User: How does this starting antibody Fv sit on its target, acyl carrier protein?

Starting design: VH: QVQLVQSGAEVKKPGASVKVSCKAFGYNFDKSYIHWVRQAPGQGLEWVGWIRIHKSKTNYAQKFQGRVTMTRDTSISTAYMELSRLRSDDTAVYYCARAFIGRRRLDIWGQGTMVTVSS VL: DIQMTQSPSSVSASVGDRVTIACRASESVFRFLNWYQQRPGKAPQLLIYAASKLQSGVPSRFSGSGSGTDFTLTINSLQPEDFATYYCQQGFSSTSTFGGGTKLEIK

Target: MSDIADKVKKIVVEHLGVDESKVTPDASFIDDLGADSLDTVELVMAFEEAFSVEIPEDAAEKIATVKDAIDYIEKQKAA

Structure prediction before any mutation:
Amino acid sequence: MSDIADKVKKIVVEHLGVDESKVTPDASFIDDLGADSLDTVELVMAFEEAFSVEIPEDAAEKIATVKDAIDYIEKQKAA
Amino acid sequence: QVQLVQSGAEVKKPGASVKVSCKAFGYNFDKSYIHWVRQAPGQGLEWVGWIRIHKSKTNYAQKFQGRVTMTRDTSISTAYMELSRLRSDDTAVYYCARAFIGRRRLDIWGQGTMVTVSS
Amino acid sequence: DIQMTQSPSSVSASVGDRVTIACRASESVFRFLNWYQQRPGKAPQLLIYAASKLQSGVPSRFSGSGSGTDFTLTINSLQPEDFATYYCQQGFSSTSTFGGGTKLEIK
């Protein structure tokens, strides 16, 4: 489990107030974790702050699952 | 101009309730959180809770569970905090503060409402 | 709840001095740490968010650093208007908490 994946999971748990066991890579923020559309915008902003990355609107629209978030952030931080 | 304007000072007896209002101007109120933070005379800041205006989701500090209720009326862009069963140690200035697009940074604060609880 | 400990509780300093204020969290808050300034009789004002980012309109003599549990606020070349009380706040947990404050007084 990568450091980014662990941090993403912790942020999702805290923001949505869900059980940590439900925050799996394939979990959908809306369908599985009970997020509404404002929750997803707020999560993206939290990810930007926590990881010091930018997630423009077109990229944010493609982030539907926990794995989508992890993959995007990992790609942005690859050197 | 983005601002938060709070209701005026209140004097209450122990056991009573108080409801403080916080009217928002100049931004999309529905996309924000309103936090309530109090400060007893000569003391530091104490977080009371927040309300997420969209769908009226709330979260309260454990100390205030069962005594505080946060509500809002989106038609007049106003948030409310009601604190019941008041005690003398509830005497404080109560601030509302917004977090806009996200819930974390409190970038705009109301002027504060002094609530005095005395017998 | 995440406990936030500020040190020192008060500092006496002169105009032109460099002042550093520390804030420690009882568990990691990542970079979700904000700093506020409160002048006597006024509402708090946001200075720093996300540990190190300056809020709009805040002078560049203010800076923040840290991540995880240990954070600092630094004021370079103290000005008369900087004599105030400073609070840190963690924004990671759904139940936010403030530090106890640091009062900065003129020597």

Expert: All structures and binding changes here are computed predictions, not observations. H: and L: mark the antibody's heavy and light chains, unprefixed residues are the target's, and numbering is sequential along each chain.

The heavy chain meets an acidic patch: H:Arg52 forms salt bridges with Asp36, Asp39 and Glu42, H:Lys55 pairs with Asp36, and H:Tyr33 hydrogen-bonds to Glu42. The light chain lays L:Phe30, L:Phe32 and L:Phe92 on a helical surface, where nonpolar Ile11, Ala46 and Ala50 lie among lysines and glutamates.

User: What does the substitution L:F32N do?

Expert: L:Phe32, in CDR-L1, rests against Ile11, Ala46, Glu49 and Ala50. With asparagine, predicted binding is much weaker, and the start remains the current lead. The model cannot place the antibody reliably, probably because a small polar amide cannot replace the ring over this largely nonpolar patch.

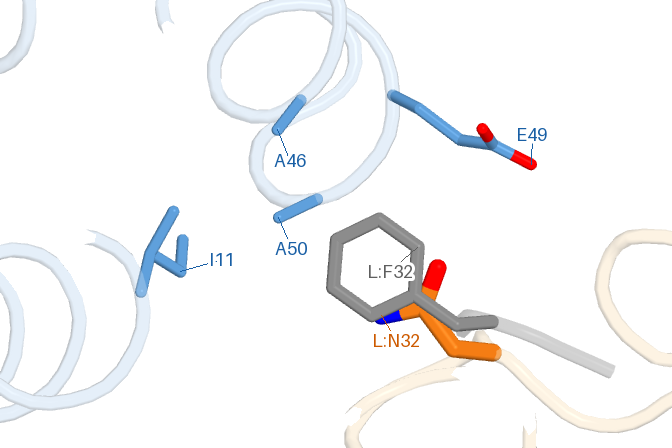
L:F32N is shown with the old side chain gray, the new one orange, and target Ile11, Ala46, Glu49 and Ala50 blue. These views use one predicted model apiece and draw its polar contacts as dashes; the text goes by what most predictions agree on, which may be fewer bonds.

User: What about L:F92L?

Expert: L:Phe92, in CDR-L3, lies against Lys10, Ile11 and Glu14. This design is far less likely to bind, by the model, and is dropped. No dependable pose emerges, so the contacts cannot say why leucine fares poorly in this sequence.

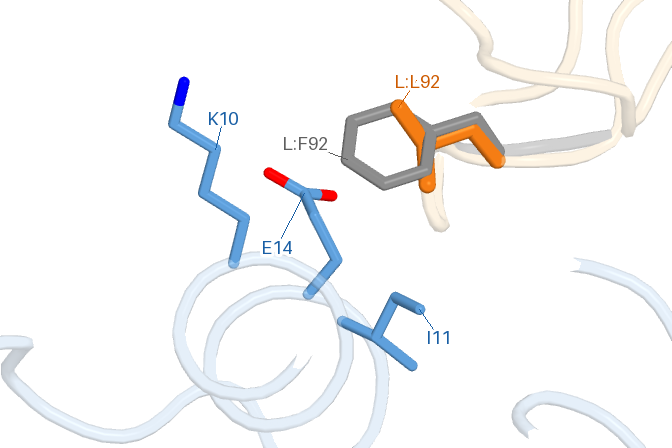
L:F92L is laid onto the earlier pose beside Lys10, Ile11 and Glu14.

User: And H:H54V with L:F92H?

Expert: H:His54, in CDR-H2, touches Leu38, while L:Phe92 covers Lys10, Ile11 and Glu14. The calculation strongly disfavors the pair, and neither is kept. The binding position is uncertain. Histidine may be too polar beside Ile11, but either substitution could be responsible.

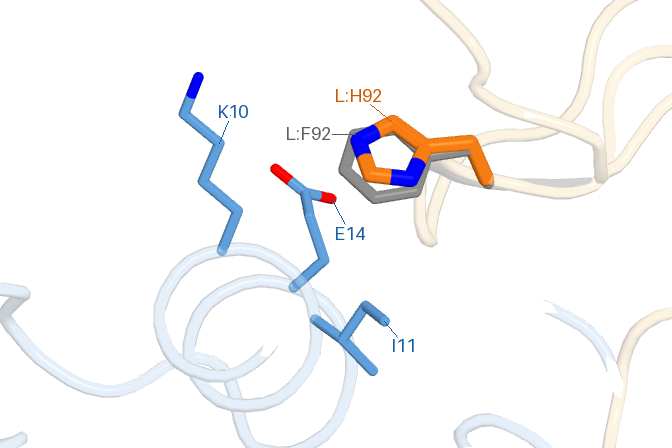
L:F92H is overlaid on the earlier pose with Lys10, Ile11 and Glu14.

User: What happens with L:R31N?

Expert: L:Arg31, in CDR-L1, hydrogen-bonds to Ser52. The substitution is predicted to boost binding, and this design becomes the current lead. Asparagine bonds to the backbone of Glu49 instead. Elsewhere, H:Arg52 gains contact with Leu38, and L:Ser93 a hydrogen bond to Glu14. The short amide plausibly lets the loop sit snugly against the helix.

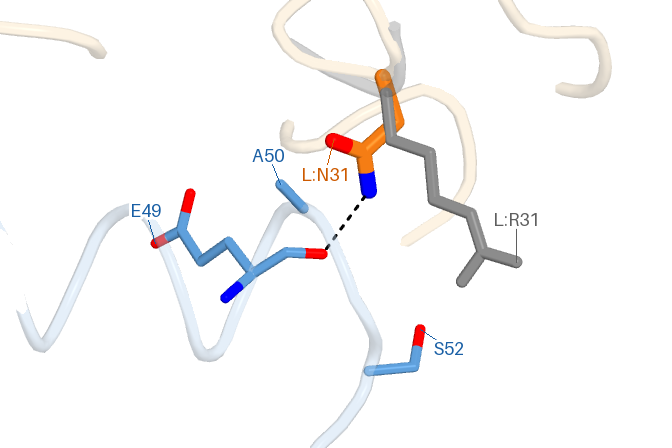
L:R31N appears with Glu49, Ala50 and Ser52.

User: How does L:S93D fare?

Expert: L:Ser93, in CDR-L3, makes that hydrogen bond to Glu14. The design is predicted to bind worse, so serine stays. Aspartate still touches Glu14, but it brings two negative charges together, probably turning an attraction into a repulsion.

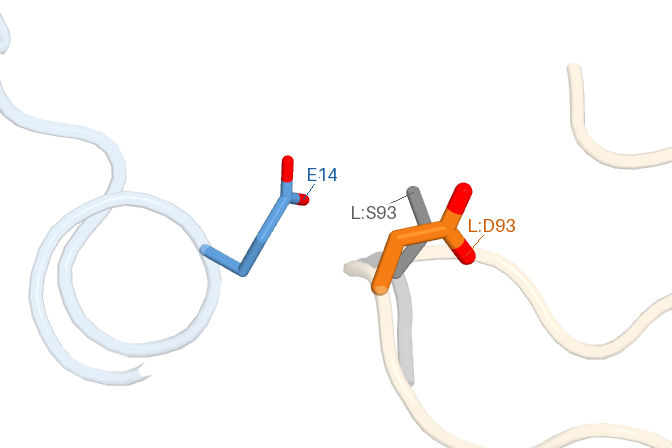
L:S93D is drawn beside Glu14.

User: What about H:S56G together with L:F30I?

Expert: H:Ser56, in CDR-H2, has no consistent target contact, and L:Phe30, in CDR-L1, leans on Lys7 and Lys10. Predicted binding is stronger, and both substitutions join the current lead. Glycine likewise has no regular partner, while isoleucine meets Lys7 and Ile11, and H:Arg52 recovers its salt bridge to Glu42. Reaching nonpolar Ile11 may help, as may glycine's backbone freedom, but their effects cannot be separated.

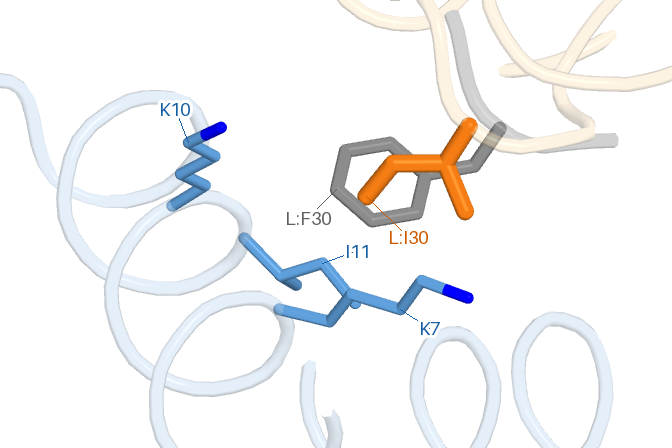
L:F30I is shown with Lys7, Lys10 and Ile11.

User: And L:N31Y with L:F92D?

Expert: L:Asn31 bonds to the Glu49 backbone, and L:Phe92 contacts Lys10, Ile11 and Glu14. The pair is predicted to diminish binding sharply and is discarded. The model finds no convincing pose. Aspartate would put a charge near Ile11 and acidic Glu14, and tyrosine could crowd the helix, so both are suspects.

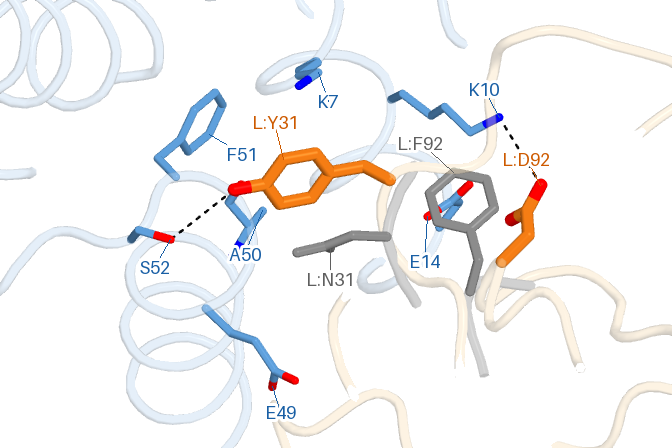
L:N31Y and L:F92D appear among target residues including Lys10, Glu14, Glu49 and Ser52.

User: What do H:F100I and L:N31R do together?

Expert: H:Phe100, in CDR-H3, has no lasting target contact, whereas L:Asn31 holds the Glu49 backbone. Predicted binding is about the same, and the current lead stands. Isoleucine finds no steady partner either, arginine only grazes Glu49, Ala50 and Ser52, and L:Phe32 loses contact with Glu49. The contacts do not explain why these losses cost so little.

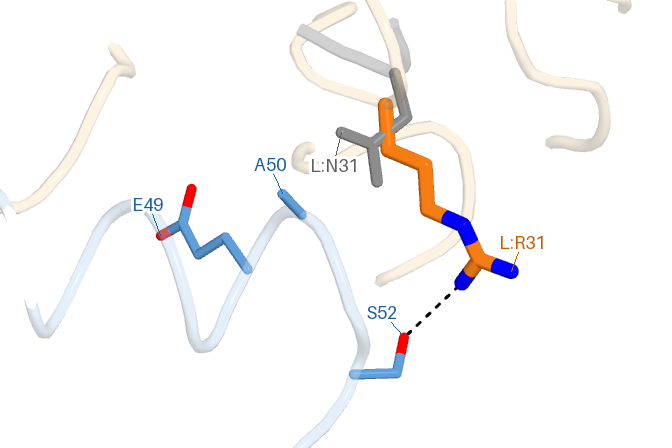
L:N31R is drawn with Glu49, Ala50 and Ser52.

User: What does L:F92L do in the current lead?

Expert: L:Phe92 still lies against Lys10, Ile11 and Glu14. This time the design is predicted to bind better, and it becomes the current lead. Leucine keeps all those partners. L:Glu27 gains a salt bridge to Lys10, though it also nears like-charged Glu14, and L:Ser93 settles against Glu14. A salt bridge from H:Arg105 to Glu49 and a bond from the L:Ser94 backbone to Glu14 are lost.

The same substitution is strongly disfavored in the starting design, so its effect depends on some combination of L:R31N, L:F30I and H:S56G. Perhaps the altered CDR-L1, which also reaches Ile11, lets a smaller nonpolar side chain fit.

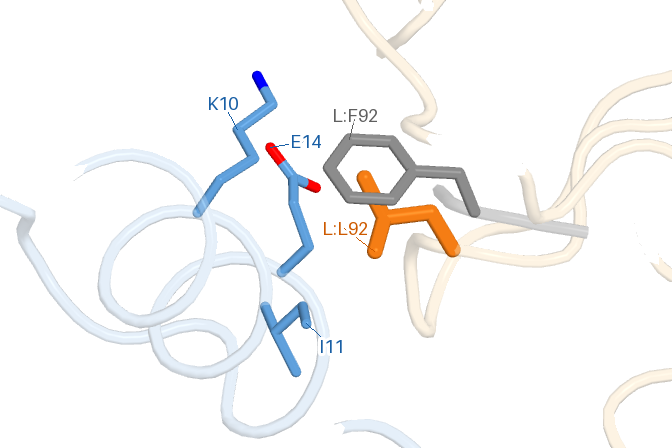
L:F92L is shown beside Lys10, Ile11 and Glu14.

User: How about H:G102H?

Expert: H:Gly102, in CDR-H3, hydrogen-bonds to Glu42 through its backbone. Histidine is disfavored by the calculation, so glycine stays. The new side chain touches Met45, but the backbone bond disappears, as do the packing of H:Ile101 against Glu42 and of L:Ser93 against Glu14. The loop probably needs glycine's small size or flexibility to approach Glu42.

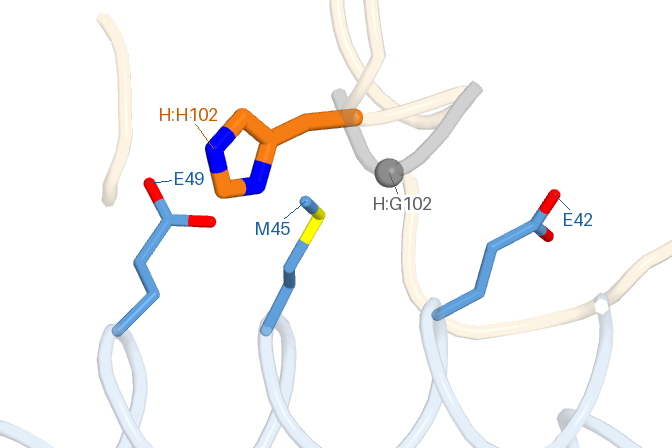
H:G102H appears with Glu42, Met45 and Glu49.

User: What happens with L:N31K?

Expert: It replaces the asparagine bonded to the Glu49 backbone. Predicted binding is far weaker, and the current lead is unchanged. Lysine forms a salt bridge with Glu54, with the antibody in a different pose. On such an acidic target, a long positive side chain may find a new partner at the expense of the existing interface.

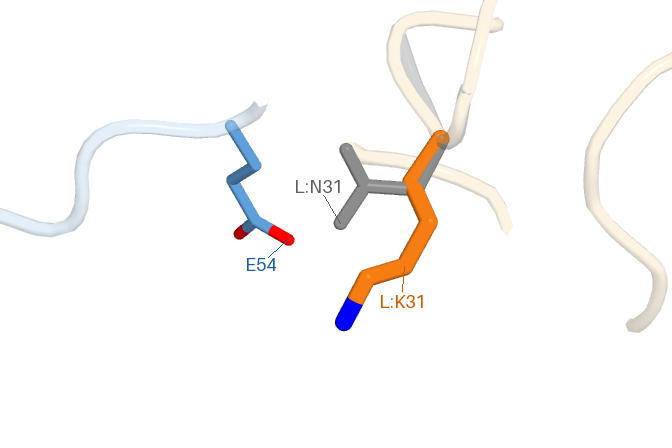
L:N31K is shown with Glu54, the old binder laid onto the new pose.

User: And L:N31R alone?

Expert: Again the starting point is L:Asn31 and its bond to the Glu49 backbone. The design is much less likely to bind, by the model, so asparagine stays. Arginine also pairs with Glu54 in a changed pose. It is tolerated alongside H:F100I and L:Phe92, so its cost seems to depend on context, but in no comparison does it beat asparagine.

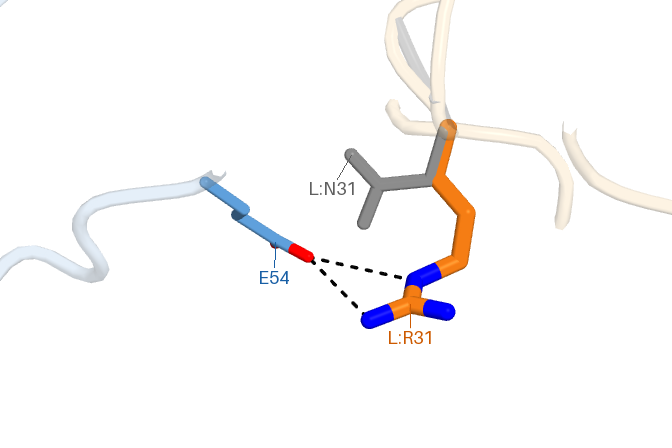
L:N31R is drawn with Glu54, the old binder superimposed on the new pose.

User: What does L:F32Y do?

Expert: L:Phe32 covers Ile11, Ala46, Glu49 and Ala50. Tyrosine is predicted to diminish binding greatly and is not kept. The antibody sits differently, with tyrosine touching and hydrogen-bonding to Glu48. Burying a hydroxyl without a partner is costly, so this result, like that for asparagine, suggests the original patch prefers a wholly nonpolar side chain.

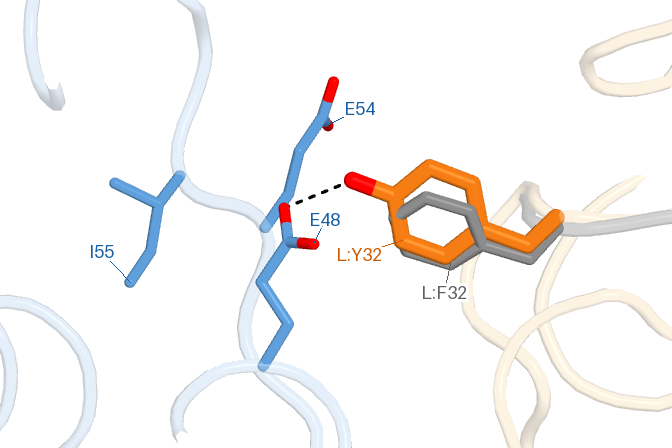
L:F32Y appears with Glu48, Glu54 and Ile55, the old binder laid onto the new pose.

User: How does L:L92N fare?

Expert: L:Leu92 rests on Lys10, Ile11 and Glu14. The design is predicted to bind far worse, and leucine remains. Asparagine ends up against Glu49 in another pose. The two side chains are similar in size, which points to polarity: an amide poorly matches Ile11 and the carbon stems of Lys10 and Glu14.

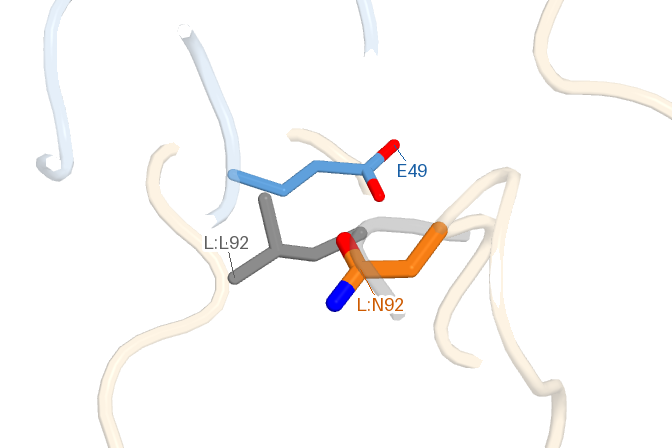
L:L92N is shown with Glu49, the old binder overlaid on the new pose.

User: What about H:I101F with L:L92Y?

Expert: H:Ile101, in CDR-H3, touches Glu42, and L:Leu92 meets Lys10, Ile11 and Glu14. The calculation heavily disfavors this design, so the current lead holds. The pose shifts, leaving phenylalanine without a stable contact and tyrosine against Ser52. H:Gly102 loses its bond to Glu42, and L:Glu27 leaves Lys10 and Glu14. Either ring may be too bulky for its site.

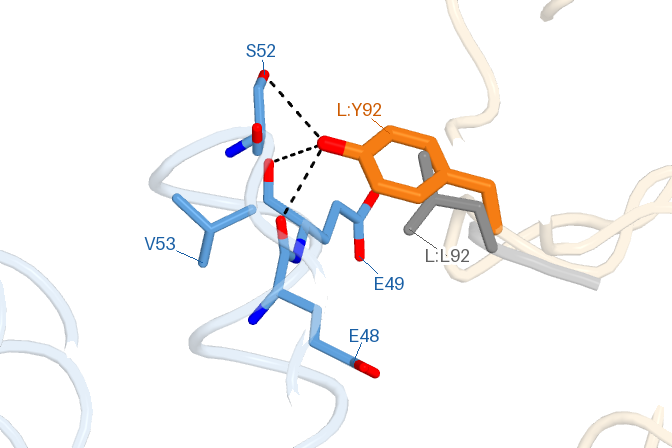
L:L92Y is drawn with Glu48, Glu49, Ser52 and Val53, the old binder laid onto the new pose.

User: And L:N31R with L:L92Y?

Expert: L:Asn31 holds the Glu49 backbone, while L:Leu92 sits on Lys10, Ile11 and Glu14. Predicted binding is much weaker, and neither substitution is carried forward. There is no trustworthy pose to interpret. Each appears in another strongly disfavored design, so both may contribute.

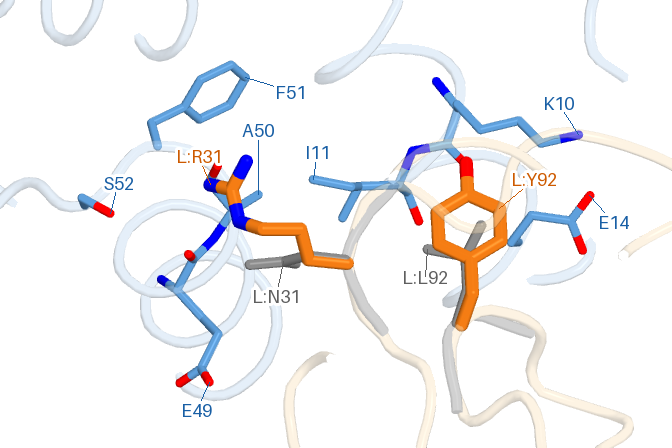
L:N31R and L:L92Y are laid onto the earlier pose near target residues including Ile11, Glu14, Glu49 and Ser52.

User: Where does that leave the design?

Expert: The best overall carries H:S56G, L:F30I, L:R31N and L:F92L. It is predicted to bind far better than the start, with a confidently modelled interface.

Final design: VH: QVQLVQSGAEVKKPGASVKVSCKAFGYNFDKSYIHWVRQAPGQGLEWVGWIRIHKGKTNYAQKFQGRVTMTRDTSISTAYMELSRLRSDDTAVYYCARAFIGRRRLDIWGQGTMVTVSS VL: DIQMTQSPSSVSASVGDRVTIACRASESVINFLNWYQQRPGKAPQLLIYAASKLQSGVPSRFSGSGSGTDFTLTINSLQPEDFATYYCQQGLSSTSTFGGGTKLEIK

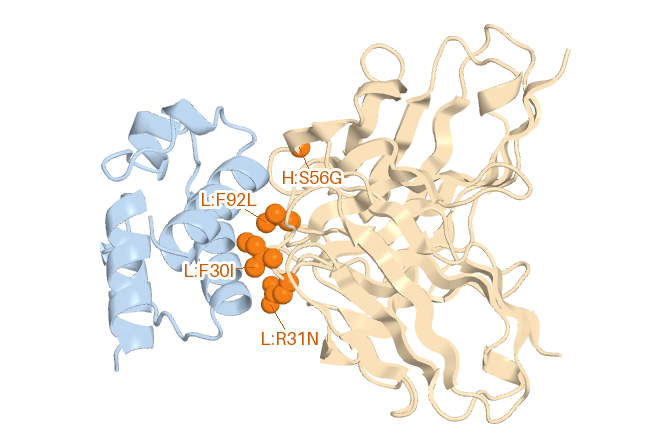
The whole final complex shows the target in pale blue, the binder in pale orange, and side chains that differ from the start as orange spheres.

User: What does this target want from a binder?

Expert: The predictions favor nonpolar side chains around Ile11: L:Phe32, which also covers Ala46 and Ala50, together with L:Ile30 and L:Leu92. Leucine is favored only with the other retained substitutions present. Beside them, short neutral hydrogen bonders suit the site, with L:Asn31 on the Glu49 backbone and L:Ser93 on Glu14.

The modelled heavy chain holds the acidic patch through H:Arg52, which bridges Asp36, Asp39 and Glu42, while H:Tyr33 and the backbone of H:Gly102 bond to Glu42. Salt bridges from L:Glu27 to Lys10 and L:Lys53 to Glu49 add to the interface, though among these positions only the glycine is tested by substitution.

The predictions disfavor polar groups in place of L:Phe32 or L:Leu92, an acid in place of L:Ser93, bulk at H:Gly102 and, in most contexts, a long positive side chain in place of L:Asn31. A new salt bridge or hydrogen bond brings no predicted benefit here when it comes with a different pose.